Target, an archaeal DUF309 domain-containing protein: MKWDSELWKNNQGYLFGIDLYNFHYYWEAHEAWEGLWIASVRNSSEHRFLQGLIKLGAALLKIRMAEYEIQDLIGARNLASSGIDLLSKVGIDQFMGLEIPKFLESYQDFVNPIYDNQIPVIDRKTPRIKLMI

Starting nanobody (VHH), numbered sequentially along its chain: QVQLQESGGGLVQPGGSLRLSCSASGSDFSEKLMGWYRQALGKQRELVANIFPLGVADYIDSVKGRFTISRDNAKNMVYLQMNSLKPEDTAVYFCNAKEIPARGPPRLDQYWGQGTQVTVSS

In silico complex, binder last:
Amino acid sequence: MKWDSELWKNNQGYLFGIDLYNFHYYWEAHEAWEGLWIASVRNSSEHRFLQGLIKLGAALLKIRMAEYEIQDLIGARNLASSGIDLLSKVGIDQFMGLEIPKFLESYQDFVNPIYDNQIPVIDRKTPRIKLMI
Amino acid sequence: QVQLQESGGGLVQPGGSLRLSCSASGSDFSEKLMGWYRQALGKQRELVANIFPLGVADYIDSVKGRFTISRDNAKNMVYLQMNSLKPEDTAVYFCNAKEIPARGPPRLDQYWGQGTQVTVSS
């Protein structure tokens, strides 16, 4: 299904994915965004943005799972690094309501302990996606 | 630390309408998952509708098309518009708020109102 990133305020799948991410339902957030990502043009800002969000959410899911299986930190590092890189290459600082550099700074600060084999706690302090109207 | 207060319940004839309101006190209303639950006499409390911060709503099948949940984040209000009411909708209706806990990964913290009676009878 074709969609328009300039109309993001009316995109139910996008907005639901943001709410799901912010409630730590990372797998469900991926499901909400997947159709938009598949329908996006390869190498577009939209494609990088959604792929990045999906990977950043998946990294947080891996971090939560690392409390049960520490080897999930390997996947968490790979997903976080890849997602940060994708968002940094969107090329537009405010995209679909997200202030990308500000969000990435907070996200990176939160996940940095995983590179020292520490497991940050997923709770209210976990950086939220905040959409600017 | 959230206090919820419902209003708008009452007695109505089958086919009628009611609008329930829930006012929330406390911070961060715009970050909470809000909902309405109901409990009929002799039954367990059940979900009726939820609404996420950015406005996506979900309903149980028995109320779809008849009930509409909405929220006003600026006024810290959540509403349940109930149309085409049936006797089986008779229950105490509770406002509910859920949020991410301050520490740790346990289930969501949640808060309840006192409830408001809805009675649908001839």

The site on the target comprised a helical stretch, including Leu15, Phe16, Ile18, Asp19 and Phe23, and loop residues, including His24, Tyr25, Asp123, Arg124 and Arg128. The nanobody's CDR2 lay against the helix, CDR3 reached the loops around Arg124, and CDR1 met Phe23 and Arg128. All structures and binding effects described here were computed, and experiments might show otherwise. Each mutant was compared with its parent, the best design up to that point.

## Leu33Phe

The model suggested that Leu33Phe hindered recognition of the target. In CDR1, the new ring packed against target Phe23 as leucine had, but binder Phe52 lost its own contact with that residue. The bulkier side chain may have crowded its neighbour, a cost that a new salt bridge from binder Asp109 to target Arg124 apparently did not offset. Leucine was retained.

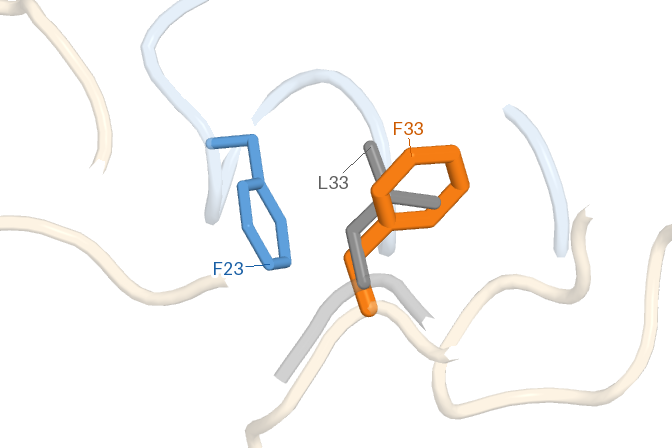
Leu33Phe beside target Phe23, with the old side chain in gray, the new one in orange and target residues in blue. The close-ups each come from a single predicted structure, whose polar contacts are dashed; the description keeps to bonds found in a majority of the models.

## Glu31Gln/Ile100Arg

Here Glu31Gln/Ile100Arg sharply lowered predicted binding, and the mutant could not be placed reliably on the target. In the parent, CDR1 Glu31 formed a salt bridge with target Arg128, while CDR3 Ile100 packed against Phe23, His24, Asp123 and Arg124. Removing a negative charge and adding a positive one near two target arginines may have been unfavourable, but neither mutation was tested alone. Both were discarded.

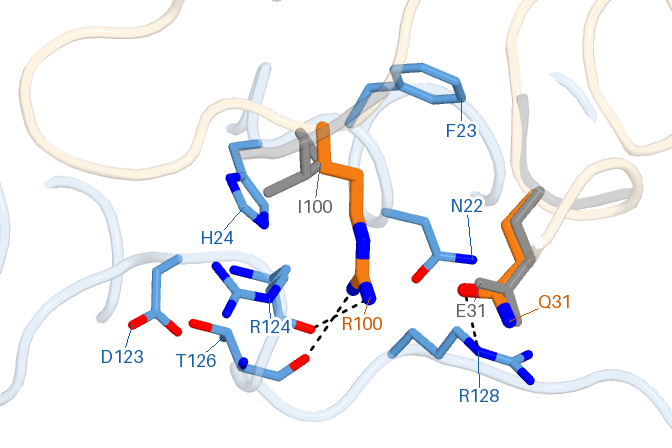
Glu31Gln/Ile100Arg with target Phe23, His24, Asp123, Arg124 and Arg128.

## Lys98Arg

Lys98Arg was a large predicted loss for binding and was dropped. This CDR3 lysine had only grazed target Phe23, yet arginine left no dependable model of the complex. The contacts did not explain this, although the broader guanidinium group might have disturbed the loop.

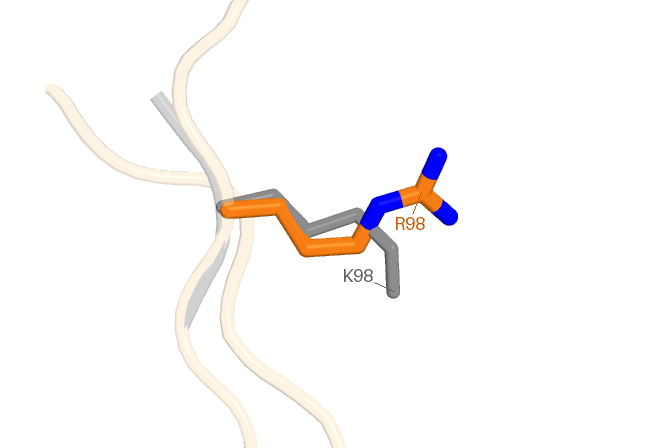
Lys98Arg laid onto the parent's pose, with no target residue near enough to be drawn.

## Pro53Ile

Introduced into this binder, Pro53Ile was a severe setback for predicted binding. The CDR2 proline had rested on target Asp19 and Phe23, whereas the mutant found no convincing pose. Proline restricts the backbone, so it probably held the loop in a shape that isoleucine could not maintain. It stayed in place.

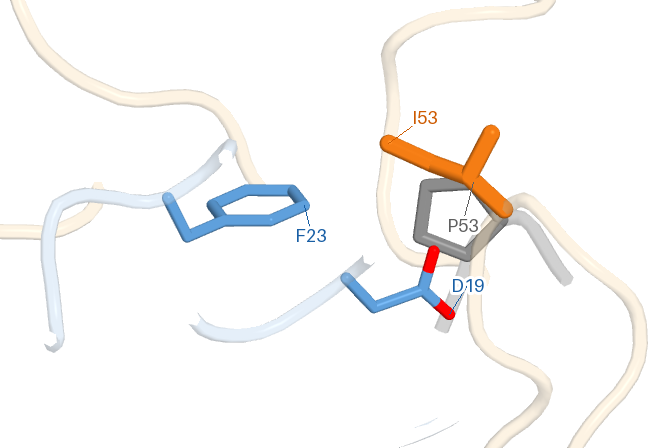
Pro53Ile beside target Asp19 and Phe23.

## Ala102Lys

The model suggested that Ala102Lys greatly hindered recognition. CDR3 Ala102 had made only marginal contact with target Asp123 and Arg124, and with lysine the binder's position became uncertain. A long, positive side chain may have been hard to accommodate near the target's arginines. The parent was kept.

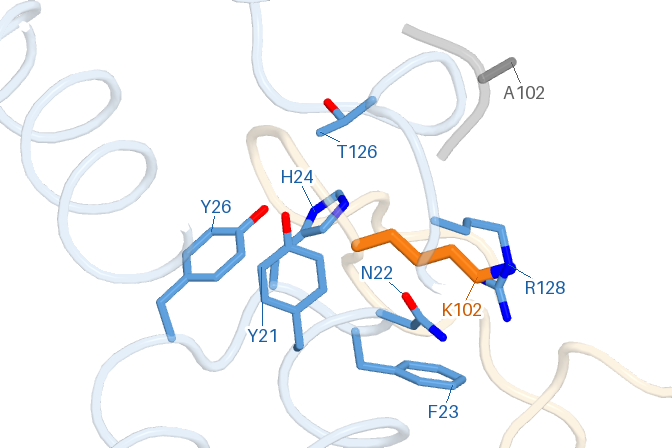
Ala102Lys laid onto the parent's pose, among target residues including Asn22, Phe23, His24 and Arg128.

## Ile100Phe

Here Ile100Phe lowered predicted binding and was rejected. Phenylalanine still packed against target His24 and Arg124, but lost isoleucine's contacts with Phe23 and Asp123 and its backbone hydrogen bond to Arg124. Binder Leu108 also came away from Phe23. The flat ring seemed to fit this junction of helix and loops less well than a compact, branched side chain.

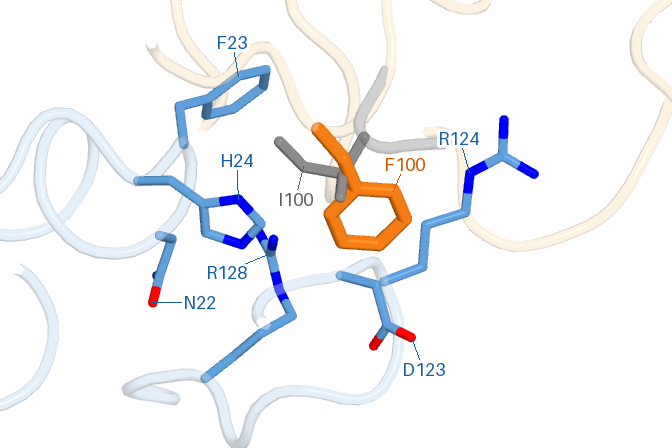
Ile100Phe with target Phe23, His24, Asp123 and Arg124.

## Val56Arg

Val56Arg was a predicted gain for binding and gave the new parent. The CDR2 arginine packed against target Phe16, as valine had, and binder Asp109 gained a salt bridge to target Arg124. Arginine can lay its long chain and charged end against an aromatic ring, which may have suited Phe16. The distant salt bridge was not sufficient for a gain, having also appeared with Leu33Phe.

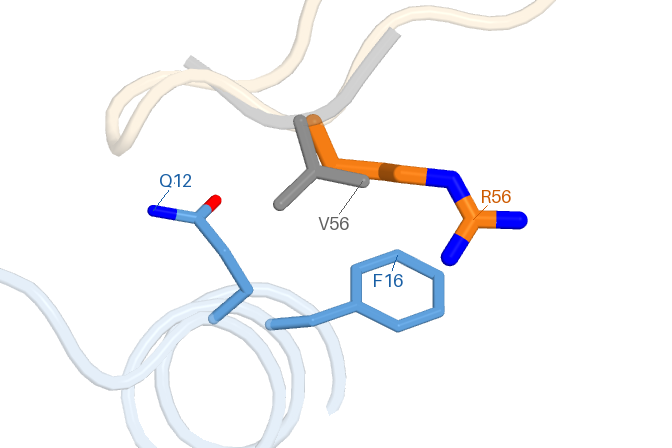
Val56Arg near target Gln12 and Phe16.

## Leu54Thr

Introduced into the new parent, Leu54Thr was a major setback for predicted binding. CDR2 Leu54 had packed against target Leu15, Ile18 and Asp19, with a backbone hydrogen bond to Asp19. The mutant adopted another pose, in which threonine lay against Phe23 instead. The shorter side chain probably could not fill the hydrophobic patch on the helix, and leucine was kept.

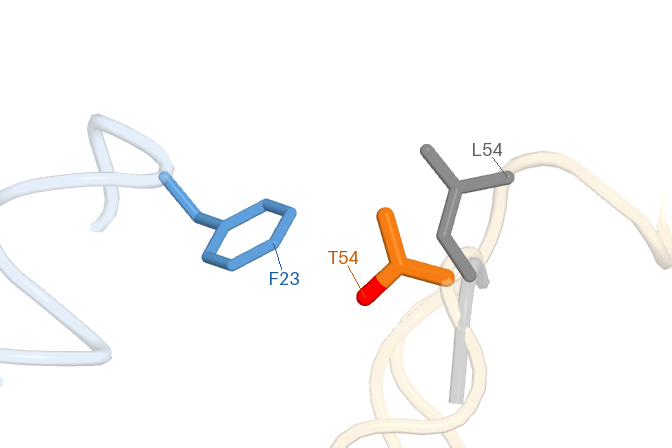
Leu54Thr beside target Phe23, with the parent laid onto the new pose.

## Lys32Leu/Ala102Gly

The model suggested that Lys32Leu/Ala102Gly strongly hindered recognition. CDR1 position 32 only brushed target Phe23 with either side chain, while the faint contact at position 102 moved from Asp123 and Arg124 to His24. Binder Ile100 lost its packing on Asp123 and its backbone hydrogen bond to Arg124. Glycine may have loosened CDR3, although this mutant could not separate the two mutations. The pair was not carried forward.

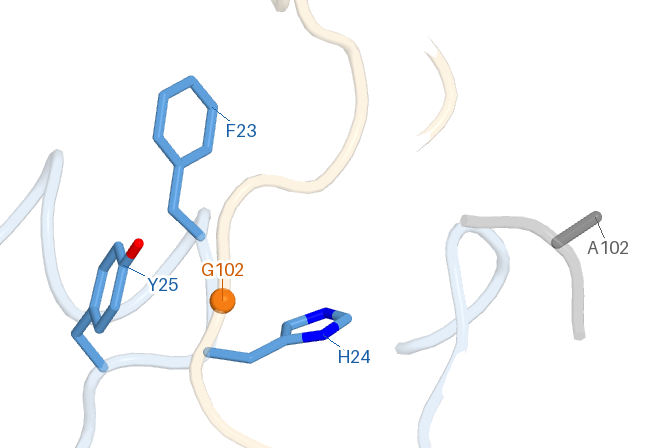
Ala102Gly near target Phe23, His24 and Tyr25, with the parent laid onto the new pose.

## Leu54Val

Here Leu54Val steeply lowered predicted binding and was discarded. No reliable pose remained to replace leucine's contacts with target Leu15, Ile18 and Asp19. Valine is hydrophobic but, like threonine, is short and branches next to the backbone, suggesting that leucine's reach and shape mattered beyond hydrophobicity alone.

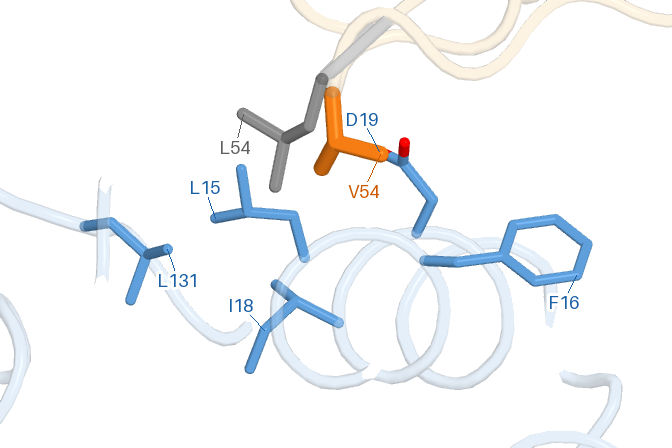
Leu54Val laid onto the parent's pose, with target Leu15, Phe16, Ile18, Asp19 and Leu131.

## Phe52Trp

Phe52Trp was a gain for predicted binding and was carried forward. Tryptophan preserved this CDR2 position's packing against target Phe16, Asp19 and Phe23 and also reached Tyr25. The larger ring presumably covered more of this aromatic surface, outweighing the loss of a backbone hydrogen bond between binder Pro101 and target Arg124.

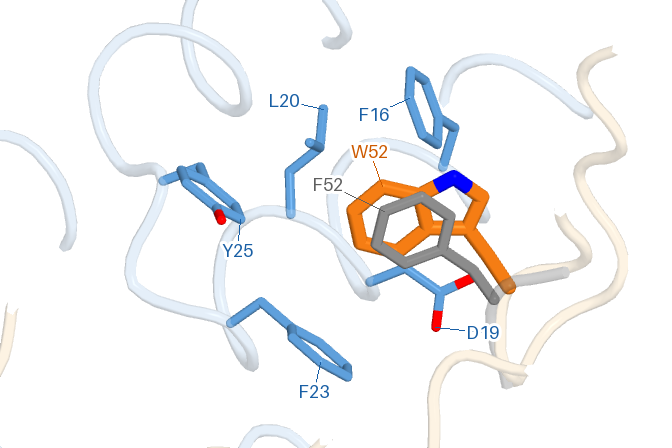
Phe52Trp with target Phe16, Asp19, Leu20, Phe23 and Tyr25.

## Pro101Phe

Introduced into this parent, Pro101Phe was a large predicted setback. The CDR3 proline had scarcely met target Arg124, whereas phenylalanine packed against Phe23, His24 and Arg124, and the pose shifted. Binder Ile100 and Ala102 made new contacts with Tyr25, and Ala102 formed a backbone hydrogen bond with Phe23. However, Ile100 lost its packing on Phe23 and His24 and its hydrogen bond to Arg124. The ring appeared to displace a better-fitting neighbour, and proline was retained.

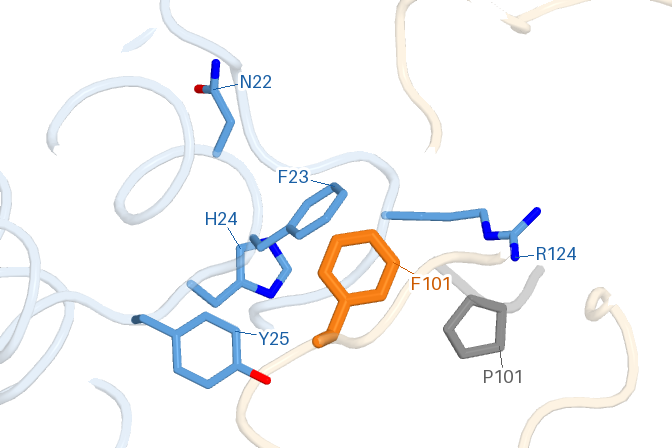
Pro101Phe with target Phe23, His24, Tyr25 and Arg124, the parent laid onto the new pose.

## Lys32Leu

The model suggested that Lys32Leu alone enhanced recognition, and this mutant became the parent. Both side chains merely skimmed target Phe23, so the contacts offered no explanation, though removing a positive charge may have helped near the target's arginines. The result pointed to glycine as the likelier cause of the Lys32Leu/Ala102Gly loss, with the caveat that the parent had since changed.

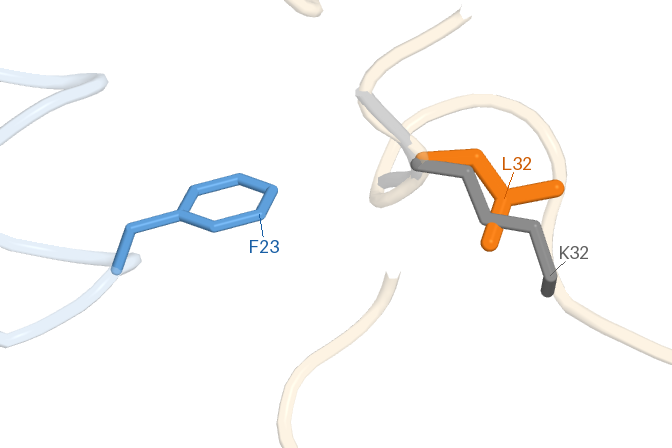
Lys32Leu near target Phe23.

## Leu33Glu

Here Leu33Glu lowered predicted binding substantially and was rejected. Glutamate still packed against target Phe23, but probably paid for placing a carboxylate against a nonpolar ring. Together with Leu33Phe, this suggested a preference for a medium-sized aliphatic residue.

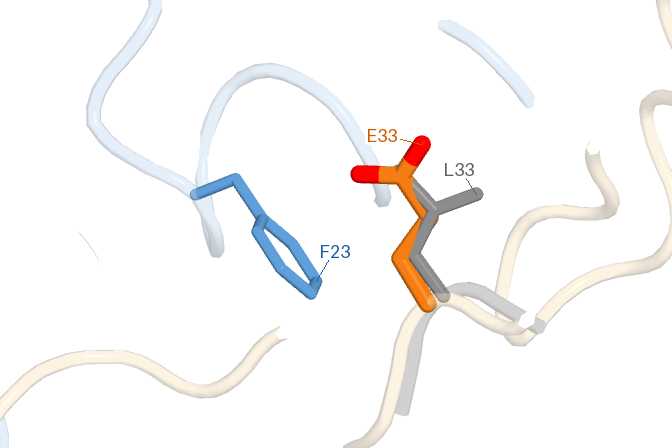
Leu33Glu beside target Phe23.

## Lys98Ala

Lys98Ala was predicted to be roughly binding-neutral, and lysine was kept. Alanine, like lysine, had only glancing contact with target Phe23. The side chain therefore seemed to contribute little, and the earlier loss with arginine more likely reflected what was added than what was removed.

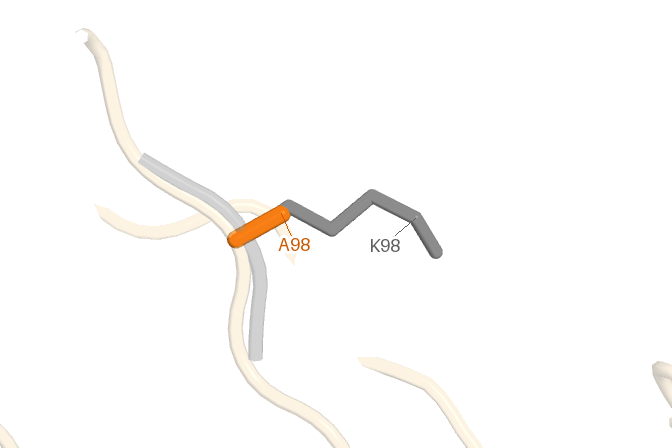
Lys98Ala, with no target residue near enough to be drawn.

## Ala102Val

Introduced into this binder, Ala102Val was an essentially neutral change for predicted binding. Valine packed against target Arg124, turning alanine's marginal contact into a closer one without evident benefit. The position apparently tolerated a small hydrophobic residue, in contrast to lysine. Alanine remained.

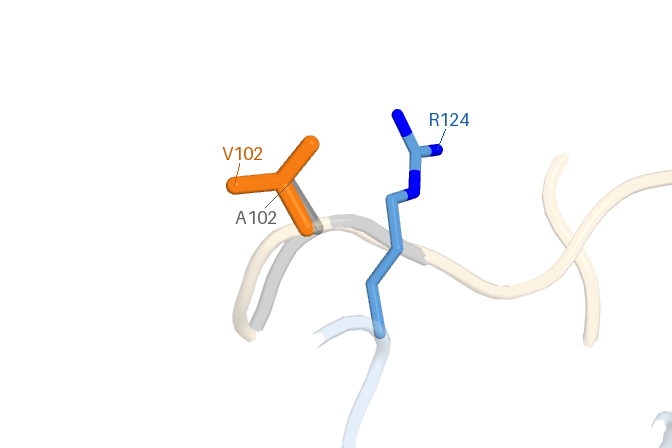
Ala102Val beside target Arg124.

## Glu31Ala/Pro105Ser

The model suggested that Glu31Ala/Pro105Ser enhanced recognition, and both mutations were adopted. Alanine gave up the salt bridge to target Arg128, retaining only slight contact with it and Phe23. CDR3 position 105 had no persistent target contact before or after, while binder Glu99 gained packing against Arg124. Neither mutation could be credited separately, but the Glu31 salt bridge was evidently dispensable in this setting.

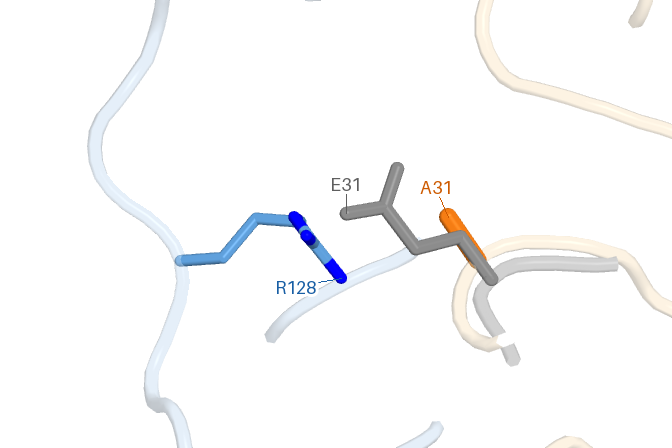
Glu31Ala near target Arg128.

## Trp52Phe

Here the reversion Trp52Phe lowered predicted binding. Phenylalanine kept the contacts with target Phe16, Asp19 and Phe23 but no longer reached Tyr25. This mirrored the earlier gain and supported the inference that tryptophan's extra reach was useful, so it was retained.

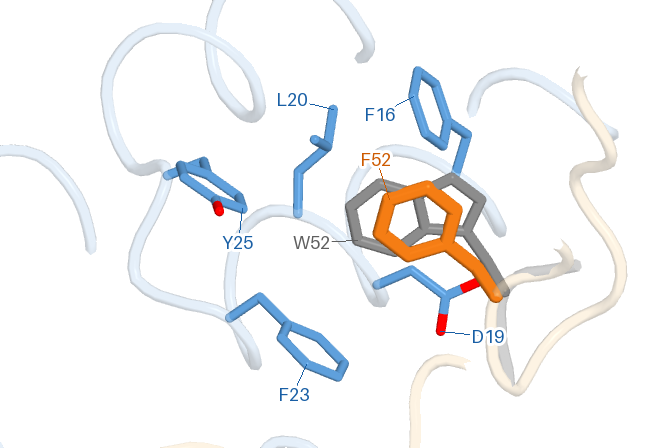
Trp52Phe with target Phe16, Asp19, Leu20, Phe23 and Tyr25.

## The resulting design and its interface

The best design carried Glu31Ala/Lys32Leu/Phe52Trp/Val56Arg/Pro105Ser. It was predicted to bind far better than the starting nanobody, with a confidently modelled interface.

Final sequence: QVQLQESGGGLVQPGGSLRLSCSASGSDFSALLMGWYRQALGKQRELVANIWPLGRADYIDSVKGRFTISRDNAKNMVYLQMNSLKPEDTAVYFCNAKEIPARGSPRLDQYWGQGTQVTVSS

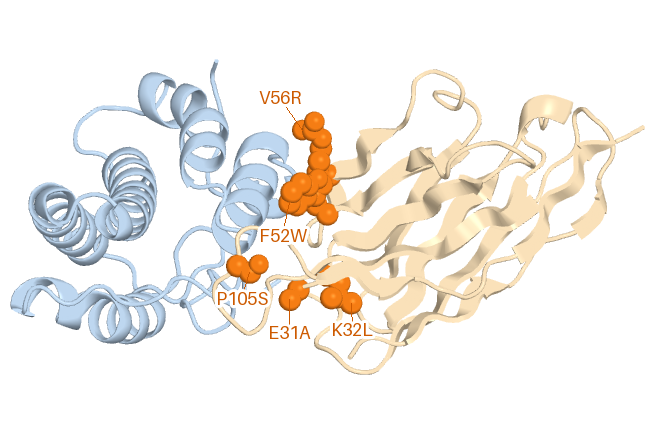
The final complex, with the target in pale blue, the binder in pale orange and side chains that differ from the start as orange spheres.

Against the target's helix, the predictions favoured shape-matched packing from CDR2: tryptophan at 52 spanning Phe16, Asp19, Phe23 and Tyr25, proline at 53, leucine at 54 reaching Leu15 and Ile18, and arginine at 56 against Phe16. Target Phe23 was also covered by binder Leu33, Ile100 and Leu108, and leucine was preferred to lysine at nearby position 32.

At the target's loops, the final model relied on Ile100 and Pro101 for backbone hydrogen bonds to Arg124. Acidic binder residues met the arginines, Glu99 and Asp109 pairing with Arg124 and Asp28 with Arg128, although these three were never mutated.

The predictions disfavoured short, branched residues at 54, isoleucine at 53, phenylalanine at 33, 100 or 101, glutamate at 33, arginine at 98, and lysine or possibly glycine at 102. Added bulk was favoured where it extended existing packing, and disfavoured where neighbouring residues lost their contacts.